The surface this binder covers on PTS sugar transporter subunit IIA, from Lactobacillales, is made up of a long loop, a short piece of strand and the helices beside them. It presents a mix of hydrophobic, polar and charged side chains.

Target sequence: MIDSDVIHKEIIFLNKELDNKISIVDYILEEAKKNNLISVKDDLKKAVLEREEQISTSIGFDIAMPHGKSDTVLQPFVAFLRTKEGIYWDKDSDETVRMIFLIAVPSENKDNMHLKFISEISKKLLDDEFRQKLLTEENENEVYKLLQSIKQK

The starting design is a 63-residue minibinder with three helices: MSEEEERIILPKYDGFDPEDFLRFVLDILAESVDEDDPEAVEFLERVRELVEERERRRRRRRR

The predicted pose of the binder on its target:
């Protein structure tokens, strides 16, 4: 139930020509603000990037899961962005990232709901077919359906 | 991972502690993987390698 409320077509982005974590986070959060998911972009942006600077959220297989909480998050959400090319998420790594799951929750979140989102995403990522569909699907509505399936499989 | 397994693993972690994120992901993958699925096992082992490498780098930076 909660997962169907956190996936929005308006924060699914495919084949973006963004090439660094700061611009990717900024882009996602600007779009989230336009869609009334957050009230102030820069508060959440600071929270996400400060967390990311401590220990990177890249997990291999072209995937990163930046996350943060802020009083300015109006409802929890998971955004998905795929870059056009692999990008270097970390300056000291020779690995690239293409798929970004940005997870945002209000500061007053019970039961560490972002951990539940991370858990559900992580379980689906074990499925190679799911990963390959997310990398190659070009229809935003089909990507939306894939993301909605996270709780189911 | 069942709802019951999530209840056991989730309380173990501070939600925004940076050191907990990779360990949490690794624990979820290890509890959920089908060991008879070699692609899933490869994904798990790749994440495990990343966790270990980042822990080694953090230890070296303490001086």
């Amino acid at each position: 139930m909660i997962d169907s409320d956190v996936i929005h077509k308006e924060i699914i982005f495919l084949n973006k020509e963004l090439d660094n974590k700061i611009s990717i986070v900024d882009y996602i959060l600007e779009e989230a603000k336009k869609n009334n998911l957050i009230s102030v972009k820069d508060d959440l942006k600071k929270a996400v990037l400060e967390r990311e600077e401590q220990i990177s959220t890249s997990i291999g297989f072209d995937i990163a899961m930046p996350h943060g909480k802020s009083d300015t998050v109006l409802q929890p959400f998971v955004a998905f962005l795929r870059t056009k090319e692999g990008i270097y998420w970390d300056k000291d790594s020779d690995e690239t990232v293409r798929m970004i799951f940005l997870i945002a929750v209000p500061s007053e979140n019970k039961d560490n709901m972002h951990l539940k989102f991370i858990s559900e995403i992580s379980k689906k990522l074990l499925d190679d077919e799911f990963r390959q569909k997310l990398l190659t699907e070009e229809n935003e509505n089909e990507v939306y359906k894939l993301l909605q399936s996270i709780k189911q499989k | 991972m069942s709802e019951e397994e999530e209840r056991i693993i989730l309380p173990k972690y501070d939600g925004f502690d940076p050191e907990d994120f990779l360990r949490f992901v690794l624990d979820i993958l290890a509890e959920s993987v089908d060991e008879d699925d070699p692609e899933a096992v490869e994904f798990l082992e790749r994440v495990r390698e990343l966790v270990e490498e980042r822990e080694r780098r953090r230890r070296r930076r303490r001086r």

All structures and outcomes described here come from computer models, and none from an experiment. Each candidate adds mutations to the working design, the best binder so far, and is compared with it.

What happens with p.Val25Ala + p.Glu42Gln, in the binder's second and third helices?

Prediction: Affinity is computed to be far lower, and the candidate is dropped. Val25 grazes the target's Met65, Ile118 and Ser122, while Glu42 rests on its Phe61. After the change, the binder cannot be placed reliably. Alanine may leave a cavity, but the removal of Glu42's charge could also matter.

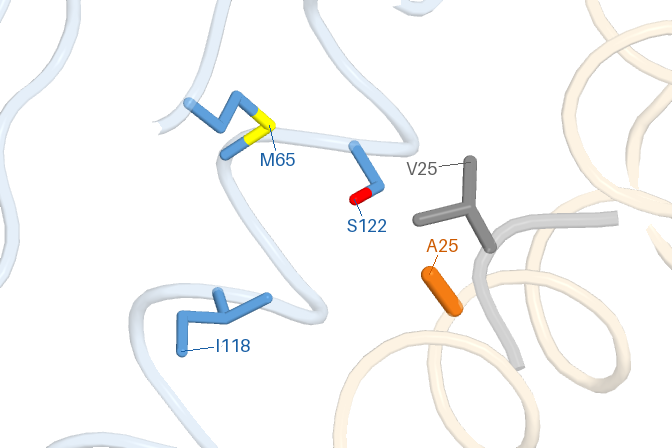
p.Val25Ala near the target's Met65, Ile118 and Ser122, with the old side chain gray, the new one orange and target residues blue. These views use one predicted model apiece and draw its polar contacts as dashes; only those that persist from model to model count as bonds in the text.

How does p.Leu29Val + p.Val33Ala + p.Val51Ser fare?

Prediction: The modelled interface deteriorates sharply, and the starting design stays. Leu29 in the second helix lies against the target's Ser122 and Leu126, and Val33 in the following loop also meets that leucine. Val51 has no lasting target contact. All three replacements remove hydrophobic bulk, perhaps too much at once, and no trustworthy complex emerges.

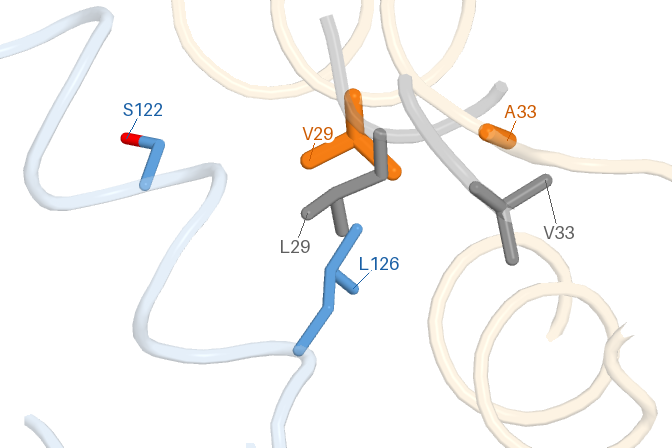
p.Leu29Val and p.Val33Ala with the target's Ser122 and Leu126.

What about p.Gly15Leu + p.Pro18Ala + p.Ile28Leu?

Prediction: Much lower predicted affinity rules this out. The backbone hydrogen bond from loop position 15 moves from the target's His114 to His67, and the leucine reaches its Leu115. Ala18 keeps proline's neighbours and adds a backbone bond to the target's Arg51, while Leu28 trades the target's Lys123 for Ser122. Elsewhere, the binder's Phe21 loses the target's Ile59, and Glu6 loses its bonds to the target's Ser119 and Lys123. Replacing glycine and proline may disturb the local backbone.

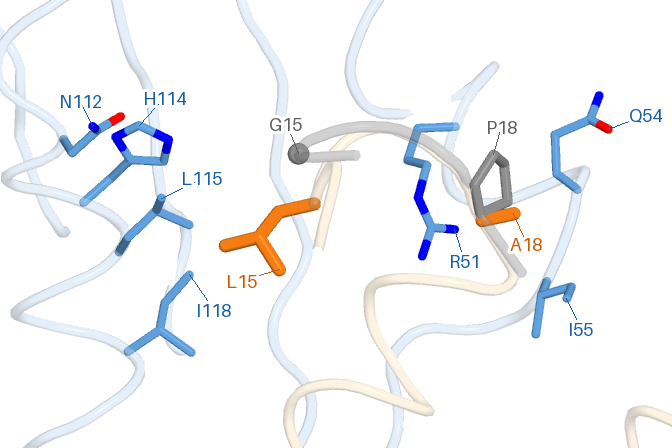
p.Pro18Ala and p.Gly15Leu with target residues including Arg51, Gln54, Ile55, His114 and Leu115.

Where does p.Asp17Pro + p.Leu29Val lead?

Prediction: To far lower predicted affinity, so the pair is set aside. Loop position 17 has no steady target partner in either form, and Val29 touches the target's Ser122 and Leu126 as leucine does. The binder's Glu6 again loses its polar bonds, and Pro18 leaves the target's Arg51. Contacts at the mutated sites do not explain the drop.

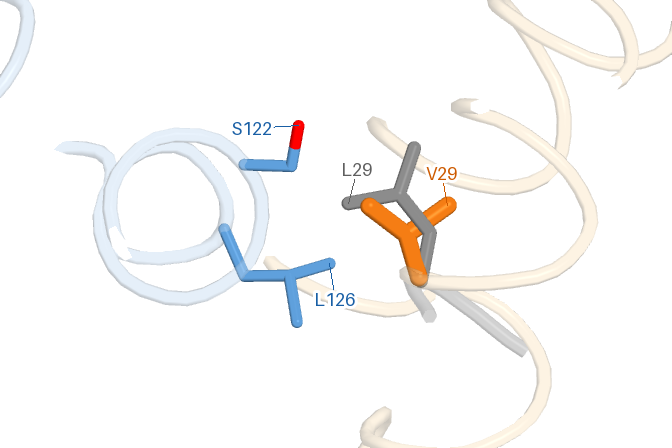
p.Leu29Val beside the target's Ser122 and Leu126.

What follows from p.Glu6Asp + p.Phe21Val, in the first and second helices?

Prediction: The modelled interface deteriorates severely, and neither mutation is kept. Phe21 sits among the target's Thr57, Ile59, Met65, His67 and Ile118, a largely hydrophobic site that valine is probably too small to fill. Aspartate may also fall short of the target's Ser119 and Lys123, which Glu6 reaches. The candidate's position on the target is too uncertain to check either idea.

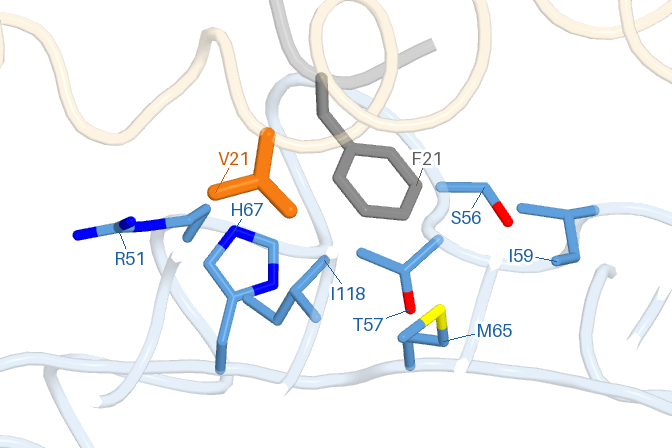
p.Phe21Val among target residues including Thr57, Ile59, Met65, His67 and Ile118.

How does the design respond to p.Ser32Arg + p.Leu50Phe?

Prediction: Predicted affinity is lower, and the working design stands. Phe50, in the third helix, extends leucine's contact with the target's Ile59 to Ser58, Gly60 and Glu95. Arg32, like serine, touches the target's Lys123, but now brings positive charge to positive charge, and the binder's Glu6 loses its salt bridge there. Repulsion may outweigh the broader packing.

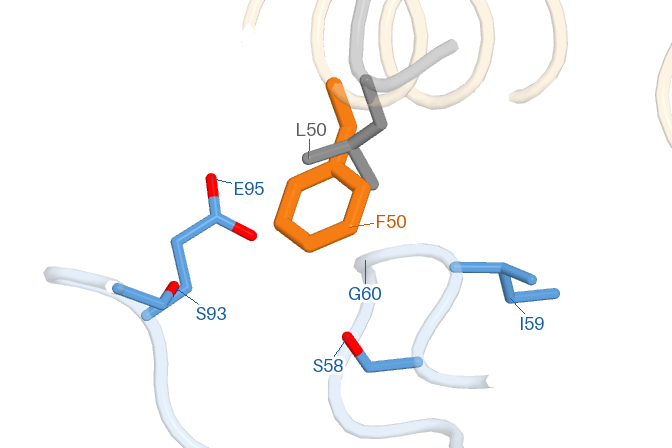
p.Leu50Phe with the target's Ser58, Ile59, Gly60, Ser93 and Glu95.

And p.Phe16Ser + p.Ala40Asn?

Prediction: A steep fall in computed affinity eliminates this candidate, which has no dependable placement. From its loop, Phe16 covers the target's His67, Gly68, Lys69, Val105 and His114, while Ala40 in the third helix meets its Leu126. Serine gives up a broad ring and asparagine brings a polar group to a hydrophobic contact. Either could be costly.

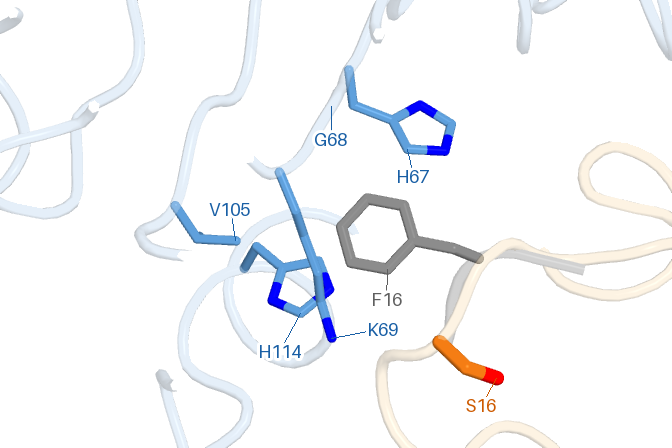
p.Phe16Ser with the target's His67, Gly68, Lys69, Val105 and His114.

What does p.Val47Met + p.Arg58Met do in the third helix?

Prediction: The modelled interface deteriorates, so both are discarded. The methionines keep their predecessors' partners, the target's Ile59 for position 47 and Ile55 for position 58. However, the binder's Phe43 loses the target's Leu126, and Glu6 its hydrogen bond to the target's Ser119. The flexible side chains may subtly shift the binder's seating.

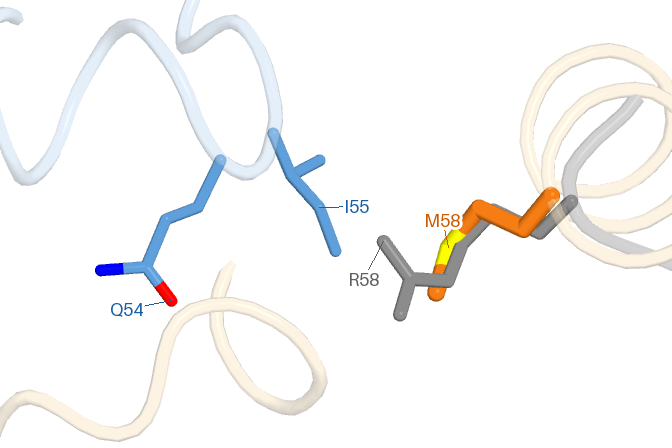
p.Arg58Met near the target's Gln54 and Ile55.

What is the effect of p.Leu22Ala + p.Val25Ala + p.Val47Leu?

Prediction: Expected affinity is much lower, and nothing carries forward. Leu22 skims the target's loop around Ile55 and Ile59, Val25 lightly touches its Met65, Ile118 and Ser122, and Val47 meets its Ile59. No convincing complex forms. The two second-helix residues may support the binder's own core, in which case light target contact would understate their role.

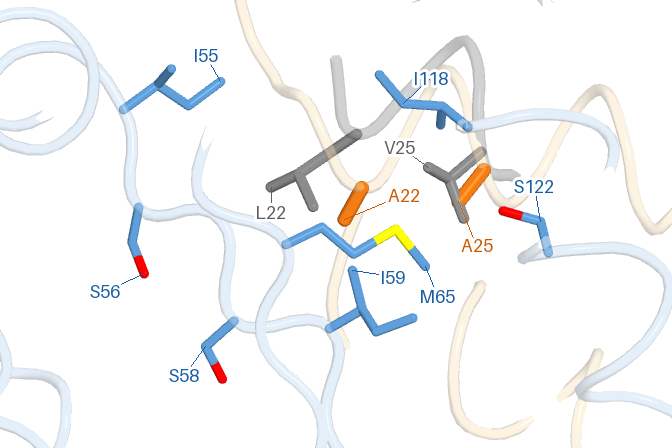
p.Leu22Ala and p.Val25Ala with target residues including Ile55, Ile59, Met65 and Ile118.

How does p.Ile8Arg + p.Leu29Val turn out?

Prediction: Predicted affinity is higher, and this becomes the working design. Position 8, in the first helix, has no steady target contact before or after. Val29 preserves leucine's packing on the target's Ser122 and Leu126, while the binder's Arg54 loses its salt bridge to the target's Asp90. These contacts do not account for the gain. Since p.Leu29Val also appears in two much poorer candidates, its accompanying mutations seem to matter.

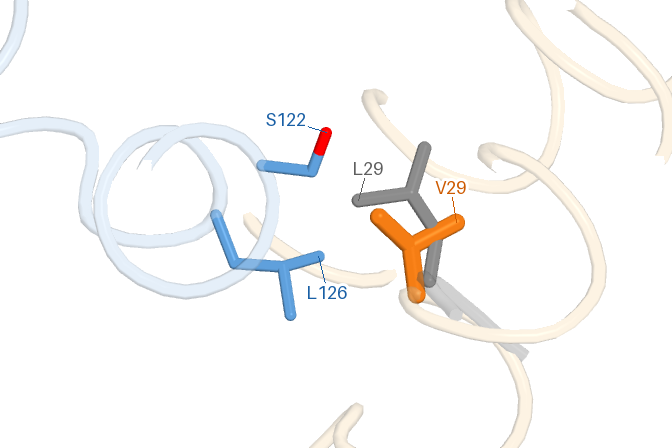
p.Leu29Val against the target's Ser122 and Leu126.

What comes of p.Pro18Ala + p.Ala40Val + p.Leu50Ile?

Prediction: The modelled interface deteriorates greatly, leaving the working design as it is. Pro18 meets the target's Arg51, Gln54 and Ile55, Ala40 its Leu126 and Leu50 its Ile59, whereas the candidate finds no reliable position. Valine and isoleucine branch close to the backbone and may suit the third helix less well. Losing proline's rigidity is another possibility.

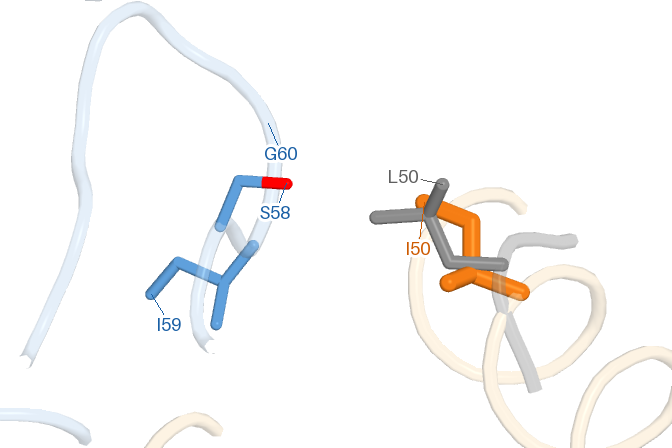
p.Leu50Ile, laid onto the earlier design's pose, near the target's Ser58, Ile59 and Gly60.

What happens with p.Asp17Pro + p.Glu39Ala + p.Leu44Ala?

Prediction: The modelled interface improves, and all three join the working design. Ala39, in the third helix, still touches the target's Asp128 but without glutamate's negative charge, plausibly relieving repulsion. Pro17 and Ala44 now brush the target's Arg51 and Leu126, respectively. The binder's Phe16 leaves the target's Gly68, Lys69 and Val105 for Leu115 and Ile118, and gains a backbone hydrogen bond to its Arg51. Proline may encourage this shift, although it accompanies a large loss earlier, and no mutation can take sole credit.

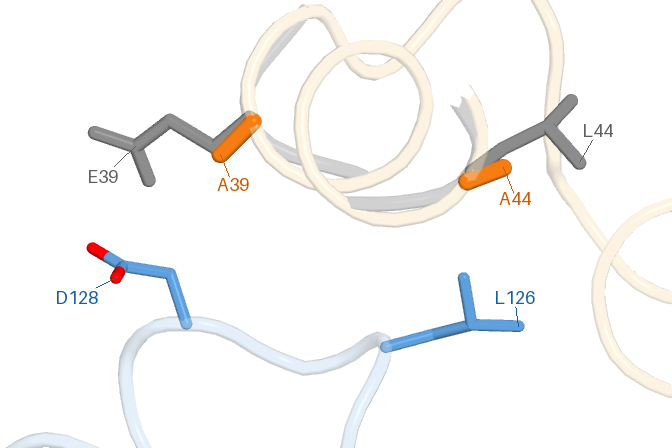
p.Glu39Ala and p.Leu44Ala with the target's Leu126 and Asp128.

How does p.Asp27Glu + p.Ser32Ala, in the second helix, compare?

Prediction: Predicted affinity is essentially unchanged, so the working design is retained. Position 27 keeps its charge and still has no regular target partner. Ala32 settles against the target's Lys123, which serine only grazes along with Leu126. Both changes are conservative and appear to be tolerated together.

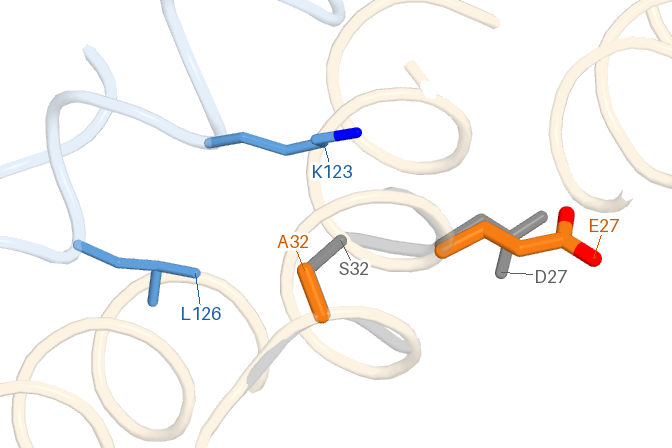
p.Ser32Ala and p.Asp27Glu with the target's Lys123 and Leu126.

What about p.Glu19Ala + p.Glu42Arg?

Prediction: Computed affinity is far lower, and the pair is rejected. Position 19 only skims the target's Ile55 either way, but Arg42 has a more tenuous contact with its Phe61 than glutamate does. The binder's Phe16 loses the target's Arg51, Leu115 and Ile118, though Pro18 picks up a backbone bond to that arginine. Reversing the charge near the binder's own Arg46 might unsettle the third helix.

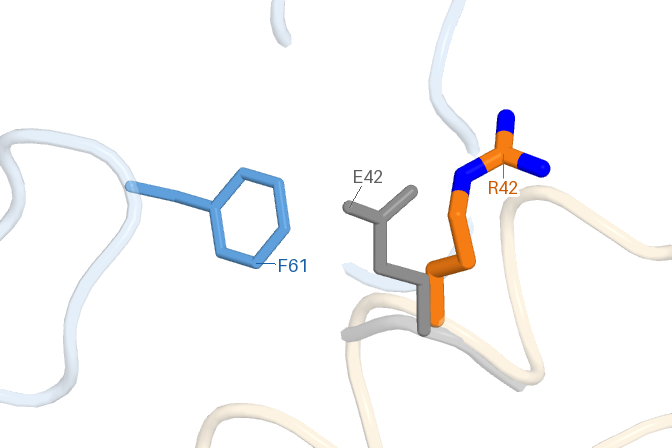
p.Glu42Arg beside the target's Phe61.

Where does p.Phe24Leu + p.Arg58Tyr take the design?

Prediction: The modelled interface deteriorates badly, and neither is adopted. Leu24, in the second helix, keeps the target's Leu115 and Ile118 but misses Ser119. Tyr58 reaches the target's Gln54 and Ile55, where arginine now has no steady contact. Meanwhile, the binder's Phe16 slips from the target's Leu115 and Ile118 back toward Gly68 and Val105. Reduced aromatic cover on this target helix may be the cost.

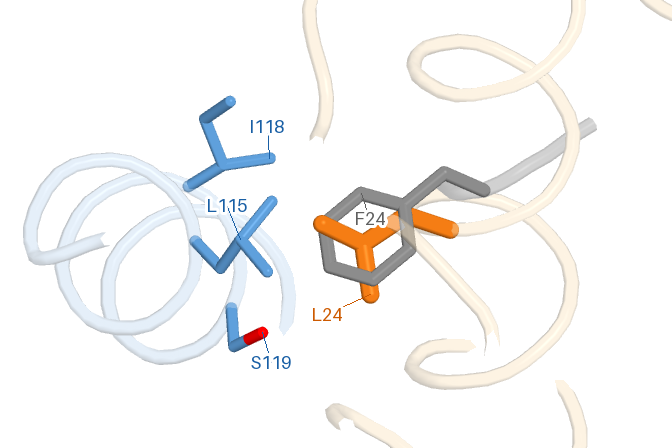
p.Phe24Leu with the target's Leu115, Ile118 and Ser119.

What results from p.Glu19Trp + p.Val25Asp + p.Phe43Trp?

Prediction: Predicted affinity is drastically lower, and the candidate is dropped without a credible bound arrangement. Glu19 and Val25 lightly touch the target's Ile55 and Ile118, respectively, while Phe43 nests among its Phe61, Leu125, Leu126 and Arg131. Aspartate would put a charge in hydrophobic surroundings, and either tryptophan might crowd its neighbours.

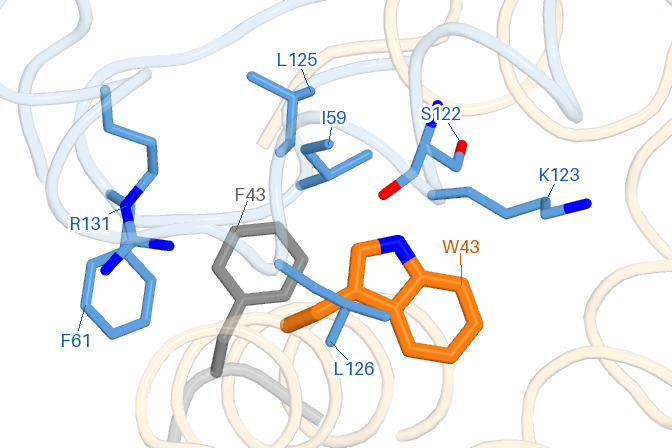
p.Phe43Trp, laid onto the earlier design's pose, among target residues including Phe61, Leu125, Leu126 and Arg131.

How does p.Leu22Phe + p.Phe24Leu + p.Phe43Ile fare?

Prediction: Again the modelled interface deteriorates sharply, so the working design remains. Leu22 now rests on the target's Ile59, Phe24 on the helix carrying its Leu115, and Phe43 between its Phe61 and Leu126. The replacements are all hydrophobic, yet the binder's placement becomes unreliable, suggesting that shape matters too.

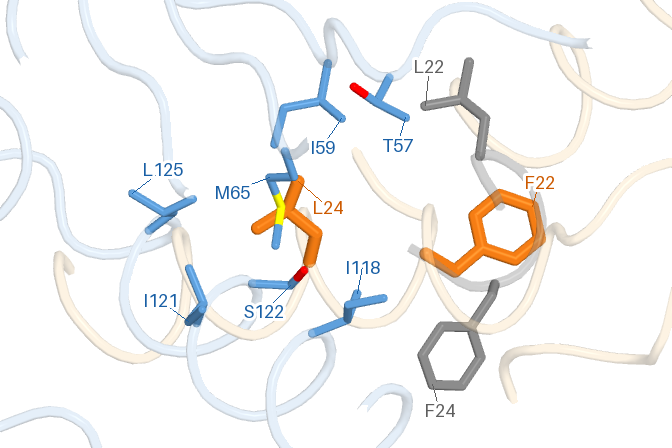
p.Phe24Leu and p.Leu22Phe, laid onto the earlier design's pose, with target residues including Ile59, Met65 and Ile118.

What does p.Leu26Ala + p.Ser32Ala bring?

Prediction: Lower predicted affinity keeps it out. Ala32 again firms up serine's slight contact with the target's Lys123, and position 26 has no steady target contact in either form. The binder's Phe24 loses the target's Ser119. Because p.Ser32Ala is tolerated alongside p.Asp27Glu, suspicion falls on losing Leu26, which may brace the binder's fold.

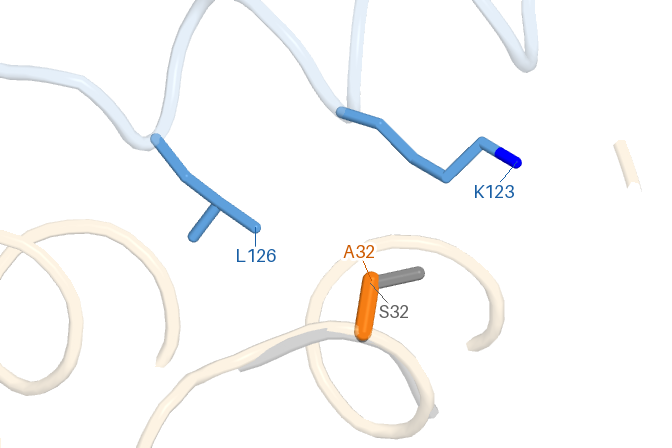
p.Ser32Ala near the target's Lys123 and Leu126.

What is the outcome of p.Phe24Leu + p.Glu42Ala?

Prediction: The modelled interface deteriorates, and the pair is not kept. Leu24 only grazes the target's Leu115 and Ile118, and Ala42 no longer holds its Phe61. The binder's Phe16 also loses the target's Arg51 and His114. New contacts, including a hydrogen bond from the binder's Asp14 to the target's Asn112, apparently cannot compensate for the smaller side chains.

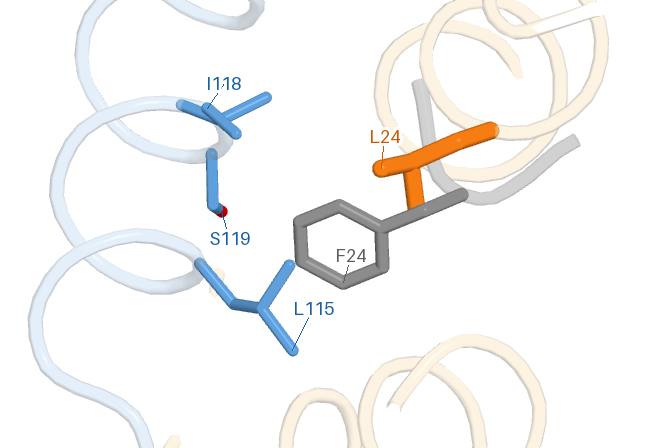
p.Phe24Leu beside the target's Leu115, Ile118 and Ser119.

The best design overall carries p.Ile8Arg + p.Asp17Pro + p.Leu29Val + p.Glu39Ala + p.Leu44Ala. Its interface is modelled with confidence, and its predicted affinity is far higher than the starting design's. It includes p.Asp17Pro and p.Leu29Val, which fare poorly on their own as a pair, a reminder that mutations depend on context.

Final sequence: MSEEEERRILPKYDGFPPEDFLRFVLDIVAESVDEDDPAAVEFAERVRELVEERERRRRRRRR

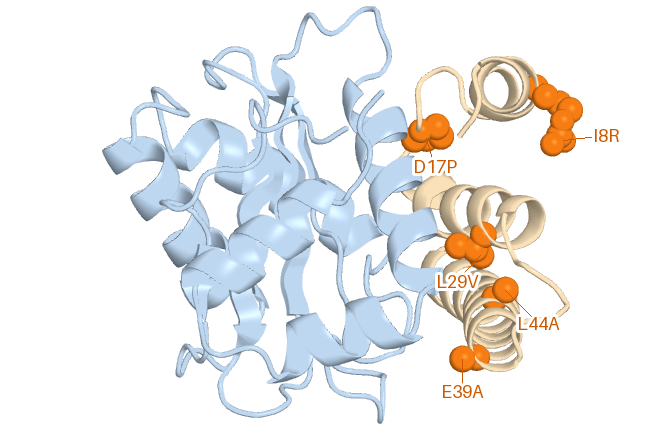
The whole final complex, with the target pale blue, the binder pale orange and side chains that differ from the start as orange spheres.

What does this target want from a binder? The predictions favor phenylalanines at four binder positions: 16 and 24 on the target's Leu115 and Ile118, 21 in the site lined by its Ile59, Met65 and His67, and 43 between its Phe61 and Leu126. Around them, they favor aliphatic side chains, with the binder's Leu22 and Leu50 on the target's Ile59, and Val29, Val33 and Ala40 on its Leu126. The binder's Val25 and Leu26 seem worth keeping despite little direct contact, as does Pro18 beside the target's Arg51.

At the polar edge, the favored design places the binder's Glu42 against the target's Phe61, pairs Arg46 with the target's Glu95, and bonds Arg54 to the target's backbone at Ser56 and Ser58. A small, neutral residue at binder position 39 appears to suit the target's Asp128. The predictions argue against shrinking the phenylalanines, putting polar groups into hydrophobic contacts, or facing the target's Lys123 or Asp128 with like charge. Since every candidate combines mutations, each preference remains an inference.